The target is a bacterial helix-turn-helix domain-containing protein.

Target sequence: MSTTRVRIDPDDPSTLPEGRIDPARVDATTEAEIAAQEREDEEEAMQDMARYARRVRRRLGLSQTELARRIDVSHETIRNWEQGKRCPTGAARALLRVLDRAPETALRVL

Starting minibinder: NEMSDESLADLVMEAIEKEVKEARKEGKEDAGKEIKFLIDVMLELIKDDPELYEKFMEFLKKL

In silico complex, binder last:
């Protein structure tokens, strides 16, 4: 007599404990978790670049508007970089490195 | 820790070349205004180094 103990019967769904592994459900959950982790990693990288861009600008002593005017890009472009809404391109990343490494020369050209 | 002018020029040339290559793959004629500023700053930075200046100018001609 096994009526006092939980027994799992694959043919009777009502005997399956809540939260037990369902192969189809696990596959969908795993794919969703991987996608979520990848999205979080991308967001972290964008936020790291955003903080870098802001730090570089502030070290130059320039507002977003002033920097935009001086390097001939839209203010919206700089704002999106610093808000992590748009990742700088390779050229824009090199630009940030130049501003970071050669600020006096960069300011003379501005 | 400070990057040399030649190392910075190499980094900038690599970035410009990559951006131009990407723009051409997308059918764009213009690689973007950031590249103009990069070029201007690099030319000013290296103007007193004739060999590096010539190297950078030759790179620009081949883009």
């Amino acid at each position: 007599m096994s009526t006092t103990r939980v027994r799992i019967d694959p043919d009777d769904p009502s005997t399956l404990p809540e939260g037990r592994i369902d192969p189809a459900r696990v596959d969908a959950t795993t794919e969703a978790e991987i996608a979520a982790q990848e999205r979080e990693d991308e967001e972290e990288a964008m936020q790291d670049m955003a903080r870098y861009a802001r730090r570089v600008r502030r070290r130059l002593g320039l507002s977003q508007t002033e920097l935009a005017r001086r390097i001939d890009v839209s203010h919206e472009t700089i704002r999106n970089w610093e808000q992590g809404k748009r990742c700088p391109t390779g050229a824009a990343r090199a630009l940030l490195r130049v501003l970071d490494r050669a600020p006096e020369t960069a300011l003379r050209v501005l | 820790n400070e990057m040399s002018d030649e190392s910075l020029a190499d980094l900038v040339m690599e970035a410009i070349e990559k951006e131009v290559k990407e723009a051409r793959k997308e059918g764009k004629e213009d690689a973007g205004k950031e590249i103009k500023f990069l070029i201007d700053v690099m030319l000013e930075l290296i103007k007193d180094d004739p060999e590096l200046y010539e190297k950078f100018m030759e790179f620009l001609k081949k883009l």

Every structure and binding outcome here comes from computation, and none has been measured.

Does D40→N render the binder less effective at binding the target?

Result: No, it is predicted to be about equally effective. Position 40, in the binder's second helix, only grazes the target's V109, whether it holds aspartate or asparagine. The swap removes a negative charge while keeping nearly the same shape, so that charge seems to matter little. The starting design remains the incumbent, the best design so far.

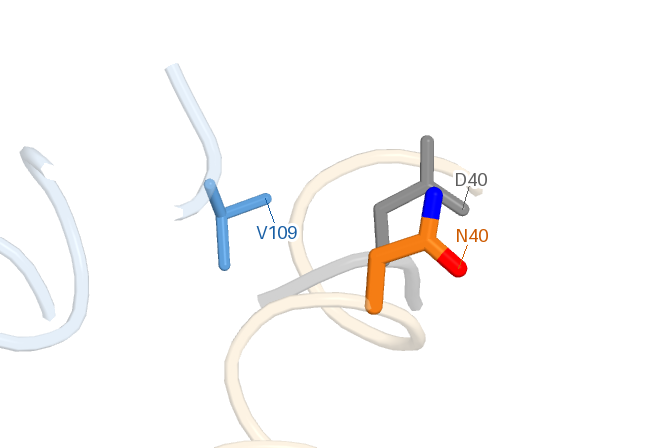
D40→N beside target V109, with the old side chain in gray, the new one in orange and target residues in blue. Only one of the repeated predictions is pictured each time, with dashes for its possible hydrogen bonds; a bond that most other predictions lack is treated as absent in the text.

True or false: with D40→P, the binder no longer binds the target as well as the incumbent.

Result: False, it is predicted to bind better. Where aspartate grazed the target's V109, proline rests against it. The neighbors adjust too: binder F37 trades target V109 and L110 for A91, binder V41 picks up L110, and binder L38 loses A94. Proline usually strains a helix, but its nonpolar ring may suit the valine better than either polar side chain, or it may reshape the helix usefully. P40 is carried forward.

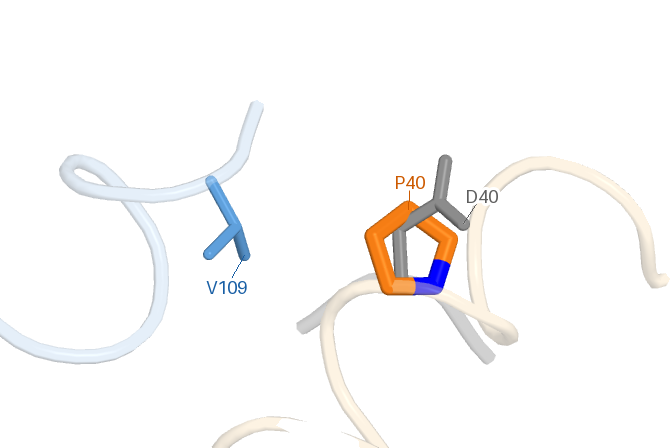
D40→P next to target V109.

Do E2→M, L8→F and L45→F together compromise recognition of the target?

Result: Yes, predicted recognition is badly compromised. In the incumbent, binder E2 brushes target R101 from the opening loop, L8 in the first helix lies against R97, V98 and R101, and L45 in the second helix meets T105. The variant cannot be placed reliably on the target. Two rigid rings in place of leucines may crowd the interface, though no single swap can be blamed. All three are dropped.

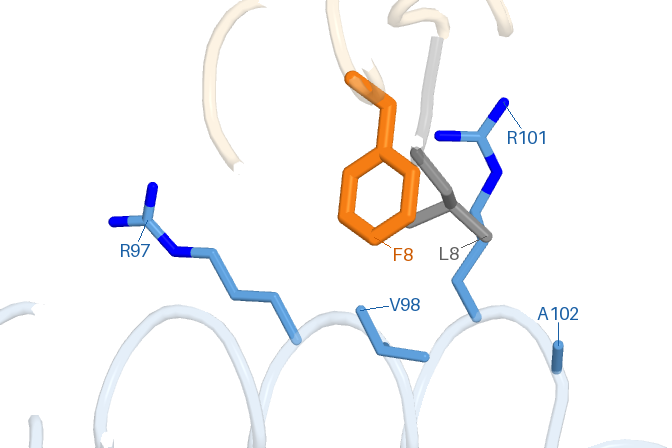
L8→F with target R97, V98, R101 and A102.

Do L11→Y, F37→K and V41→L make the binder less effective at binding the target?

Result: No, the prediction is that it becomes more effective. In the first helix, Y11 keeps the leucine's contacts with target A94 and R97. In the second, F37 lay on target A91 and L95, whereas K37 reaches I71 and L110, presumably using its long hydrocarbon stem. V41 touched target V98 and L110, and the longer L41 spans V98, T105, A106 and V109, which suggests a fuller fit to this largely nonpolar patch.

Elsewhere, binder M3 gains a backbone hydrogen bond to target R101, and binder E34 settles on A91 and A92. Binder E19 loses its hydrogen bond to the backbone of target G90, binder L38 leaves A91, and binder P40 loosens from V109. The credit belongs to the three swaps jointly, and all enter the incumbent.

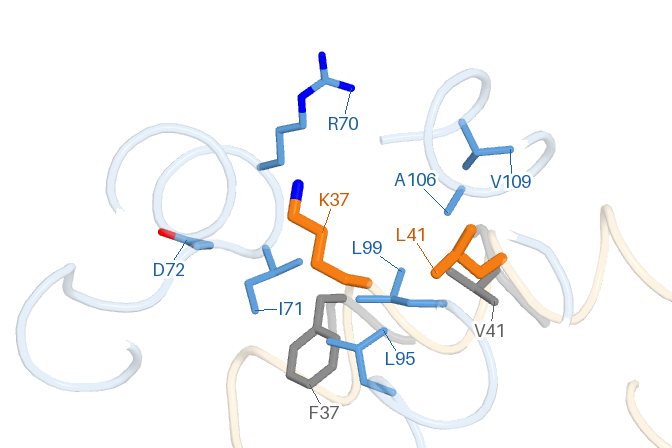
V41→L and F37→K among target R70, I71, D72, L95, L99, A106 and V109.

True or false: with P40→K, L41→Y and E44→D, the binder falls behind the incumbent.

Result: True, it is predicted to bind far less well. All three sit in the second helix. P40 is now only lightly in touch with target V109, but L41 covers the patch around V98 and A106, and E44 lies on T105 and V109 while forming a salt bridge with R108. The variant has no dependable modelled position. Tyrosine may be too large for the leucine's place, and aspartate too short for the bridge, but the effects cannot be separated. The incumbent stands.

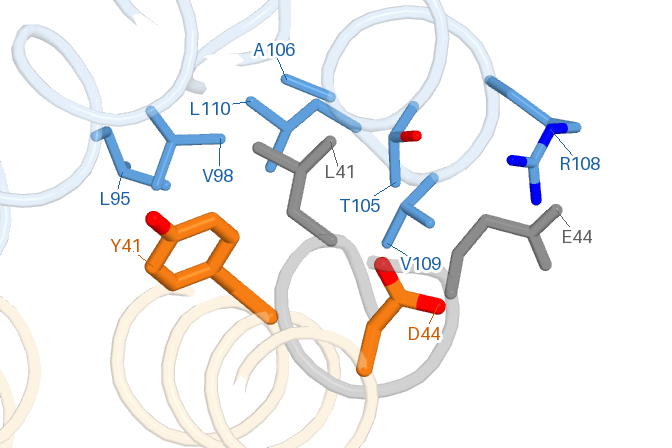
L41→Y and E44→D with target L95, V98, T105, A106, R108, V109 and L110.

Does A23→G compromise recognition of the target?

Result: No, predicted recognition is essentially unaffected. Neither residue makes lasting contact with the target from this position in the first helix. Binder I35 loses its contact with target A91, at no evident cost. Glycine tends to weaken helices, yet seems tolerated here. A23 stays.

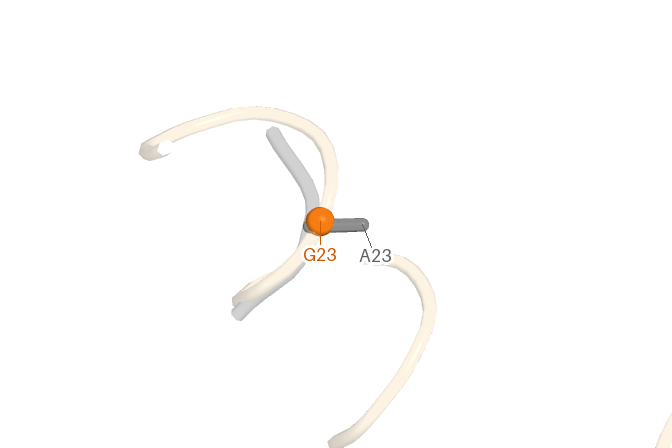
A23→G, with no target residue near enough to be drawn.

Does E44→F render the binder less effective at binding the target?

Result: Yes, far less effective in the prediction. Phenylalanine still touches target T105, R108 and V109, but it has no charge to pair with R108, so the salt bridge goes. Binder L38 also shifts from target V98 to A91, and binder I35 loses A91. The likely lesson is that touching the arginine is no substitute for matching its charge. E44 is retained.

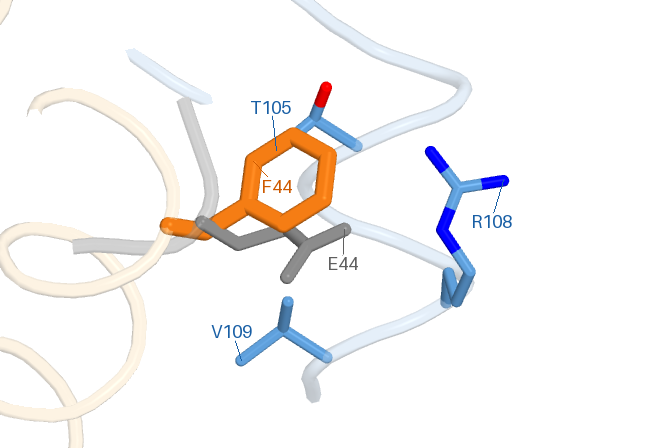
E44→F against target T105, R108 and V109.

True or false: with K37→I, the binder no longer matches the incumbent at binding the target.

Result: True, its predicted binding is much poorer. Isoleucine keeps target I71 but exchanges L110 for L95. Binder L41 loses target T105, binder L38 again moves from V98 to A91, and binder I35 leaves A91. A shorter side chain that branches close to the backbone may lack lysine's reach and unsettle the helix's seating. Being more hydrophobic is apparently not enough here, and K37 stays.

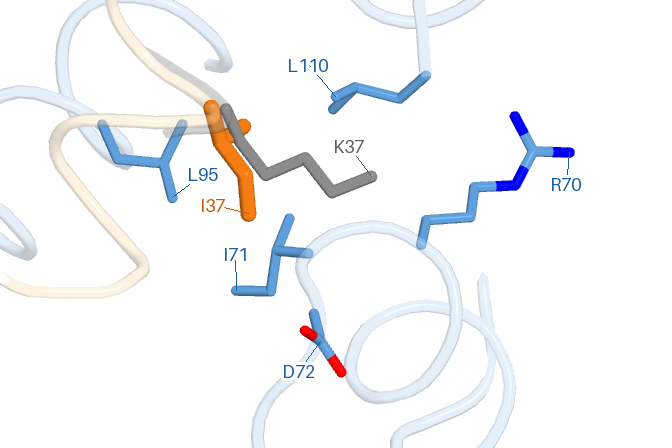
K37→I with target R70, I71, D72, L95 and L110.

Does Y11→W compromise recognition of the target?

Result: Yes, modelled recognition suffers severely. Tryptophan keeps the tyrosine's contacts with target A94 and R97 and adds R93, while binder M42 loses target V98. These changes do not readily explain so large a drop. Since leucine and tyrosine both fit here, the double ring may simply be too bulky. The incumbent keeps Y11.

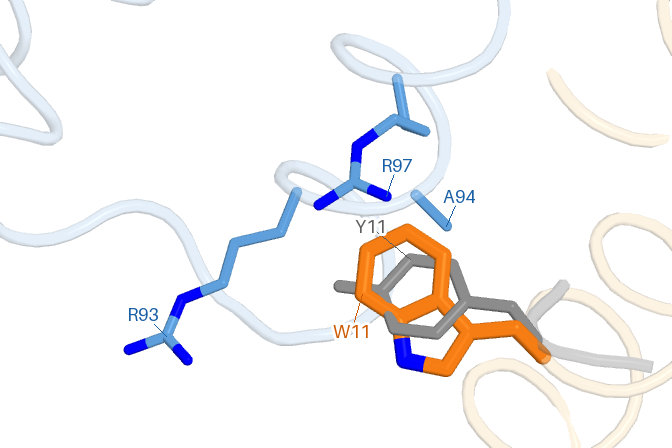
Y11→W beside target R93, A94 and R97.

Does E2→I leave the binder less effective at binding the target?

Result: No, it is expected to do about as well. In this incumbent, E2 has no persistent target contact, and isoleucine merely skims target R101. Binder I35 slips off target A91. The opening loop seems to gain nothing from a greasy side chain here, and the swap is not adopted.

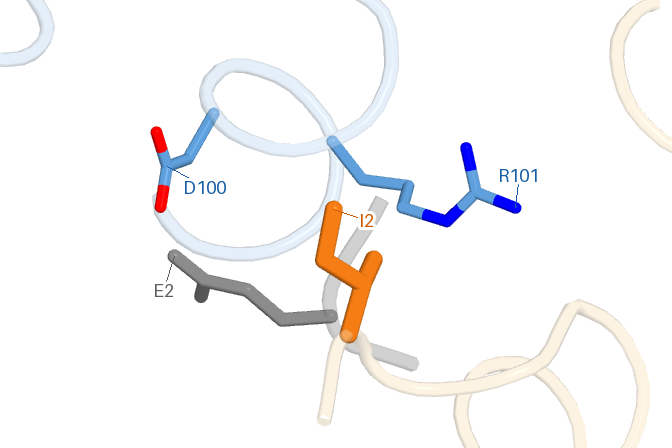
E2→I near target D100 and R101.

True or false: with Y11→Q, V12→P and M42→L, the binder binds less well than the incumbent.

Result: True, and the predicted loss is large. Before the swaps, binder Y11 lies on target A94 and R97, V12 just reaches A94 and V98, and M42 in the second helix rests on V98. Afterward, no trustworthy arrangement of the complex emerges. Glutamine gives up the aromatic surface, and proline may kink the first helix, but this step cannot apportion the damage. None of the three is kept.

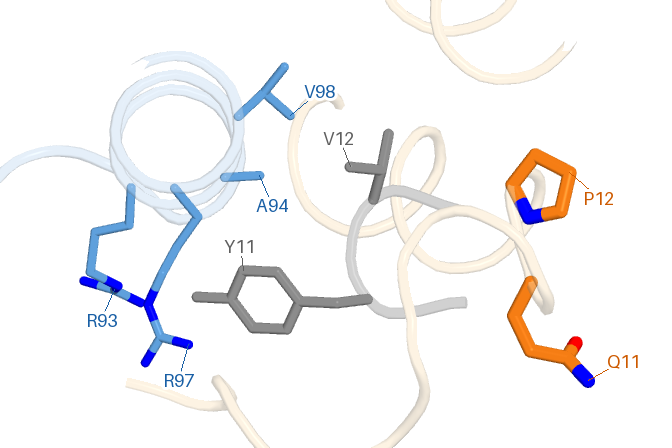
Y11→Q and V12→P with target R93, A94, R97 and V98, the variant laid onto the earlier design's pose.

Do E2→N, S4→T and E44→P compromise recognition of the target?

Result: Yes, recognition is predicted to be far worse, and the variant's placement is uncertain. In the binder's opening loop, E2 has no regular partner and S4 only brushes target R101. E44 is the likeliest source of trouble, because proline cannot form its salt bridge with target R108 and may distort the helix. That fits the E44→F outcome, though this step does not isolate it. The incumbent is unchanged.

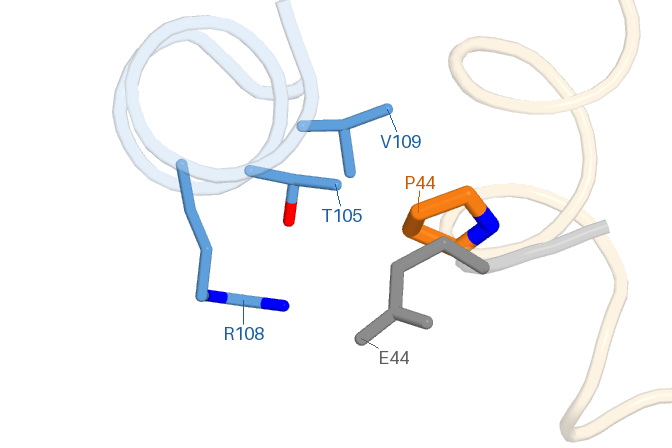
E44→P with target T105, R108 and V109, the variant superposed on the earlier design's pose.

Does E34→T render the binder less effective at binding the target?

Result: No, it is predicted to be more effective. From the second helix, glutamate touched target V73, A91, A92 and L95. Threonine gives up V73 and keeps the rest, while binder I35 loses target A91. No contact is gained, so the benefit may come from putting a compact, uncharged side chain against a nonpolar surface, where a carboxylate is costly to bury. T34 joins the incumbent.

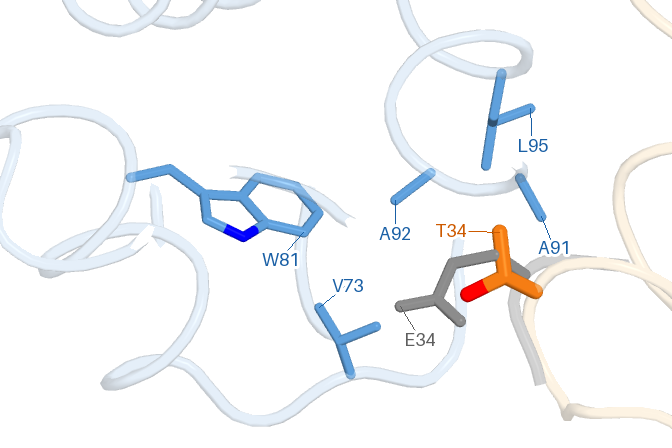
E34→T among target V73, W81, A91, A92 and L95.

True or false: with L38→Y, the binder no longer binds the target as well as the incumbent.

Result: True, predicted binding falls sharply. L38 sits in the second helix against target A94, L95 and V98, at the heart of the interface. With tyrosine, the binder finds no convincing position. The larger ring and its hydroxyl probably cannot fit this snug, nonpolar site. L38 stays.

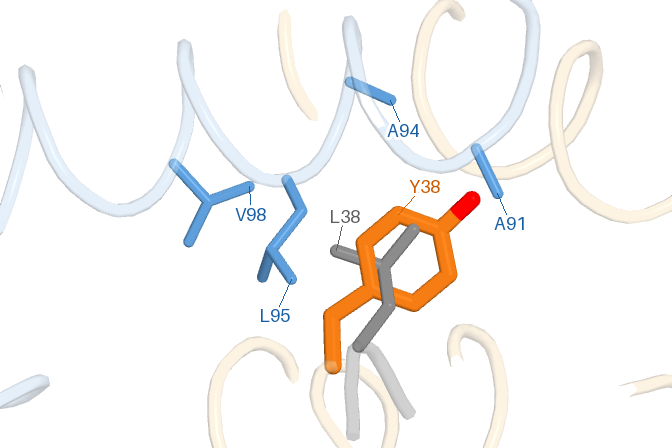
L38→Y facing target A91, A94, L95 and V98.

Does N1→S compromise recognition of the target?

Result: No, computed recognition is about the same. The binder's first residue has no stable contact with the target in either form, so exchanging small polar side chains there plausibly changes little. N1 is retained.

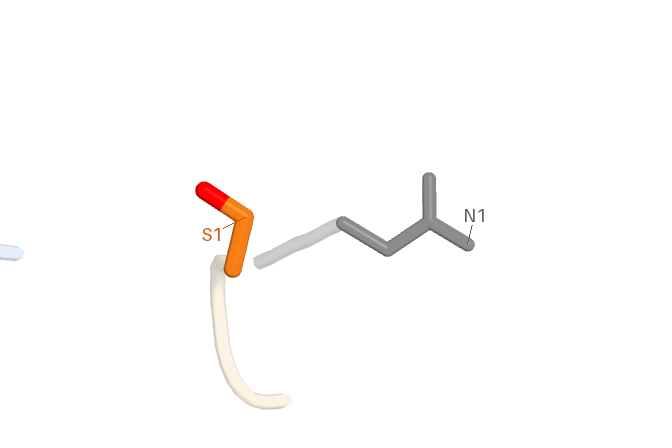
N1→S, with the old binder laid onto the new pose and no target residue close enough to be drawn.

Does S4→T render the binder less effective at binding the target?

Result: No, the two are predicted to be about equally effective. Neither serine nor threonine holds on to the target from this loop position. The extra methyl group seems harmless alone, which makes it an unlikely cause of the earlier loss alongside E2→N and E44→P. The incumbent keeps S4.

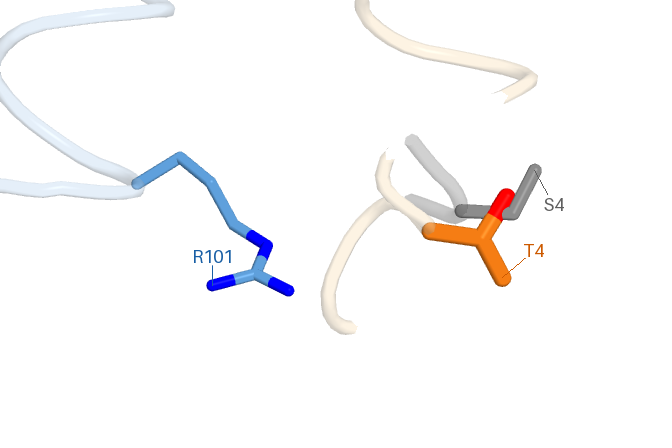
S4→T near target R101.

The best design overall carries L11→Y, E34→T, F37→K, D40→P and V41→L. It is predicted to bind far better than the starting design, and its interface is modelled with confidence.

Final minibinder: NEMSDESLADYVMEAIEKEVKEARKEGKEDAGKTIKKLIPLMLELIKDDPELYEKFMEFLKKL

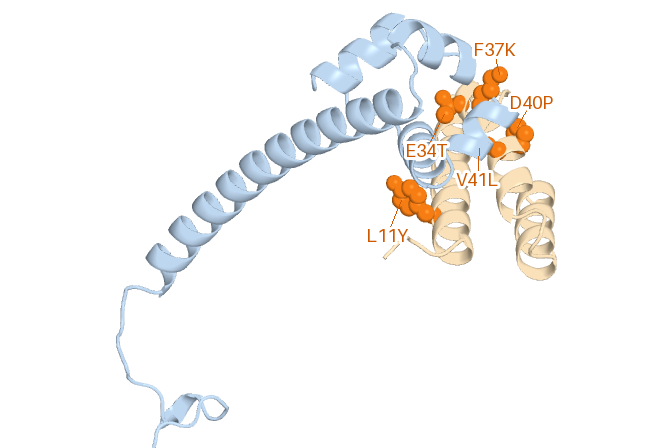
The whole final complex, with the target in pale blue, the binder in pale orange and the side chains that differ from the start as orange spheres.

What does this target want from a binder?

The predictions favor a close, mostly nonpolar fit along the target's helical surface from A91 to V109. The binder's second helix carries much of it, with a small uncharged T34 on target A91, A92 and L95, leucines at 38 and 41 on either side of V98, and M42 and L45 against V98 and A102. Proline is preferred to aspartate at 40, although its direct contact does not last. The first helix adds L8 and Y11 along target A94, R97, V98 and R101.

Around this core, the predictions favor long, charged side chains: binder E44 paired with target R108, and binder K37 stretching to I71 and L110. In the final model, binder E2, D5 and the backbone of M3 also engage target R101, binder E19 hydrogen-bonds to the backbone of A91, and binder K33 lies against D72. Binder positions 1, 2, 4 and 23 tolerate the single swaps tried.

The predictions argue against larger rings at 11 and 38, isoleucine at 37, and giving up the glutamate at 44. Added bulk at 8, 41 and 45 and proline at 12 also look risky, though those swaps appear only in combinations.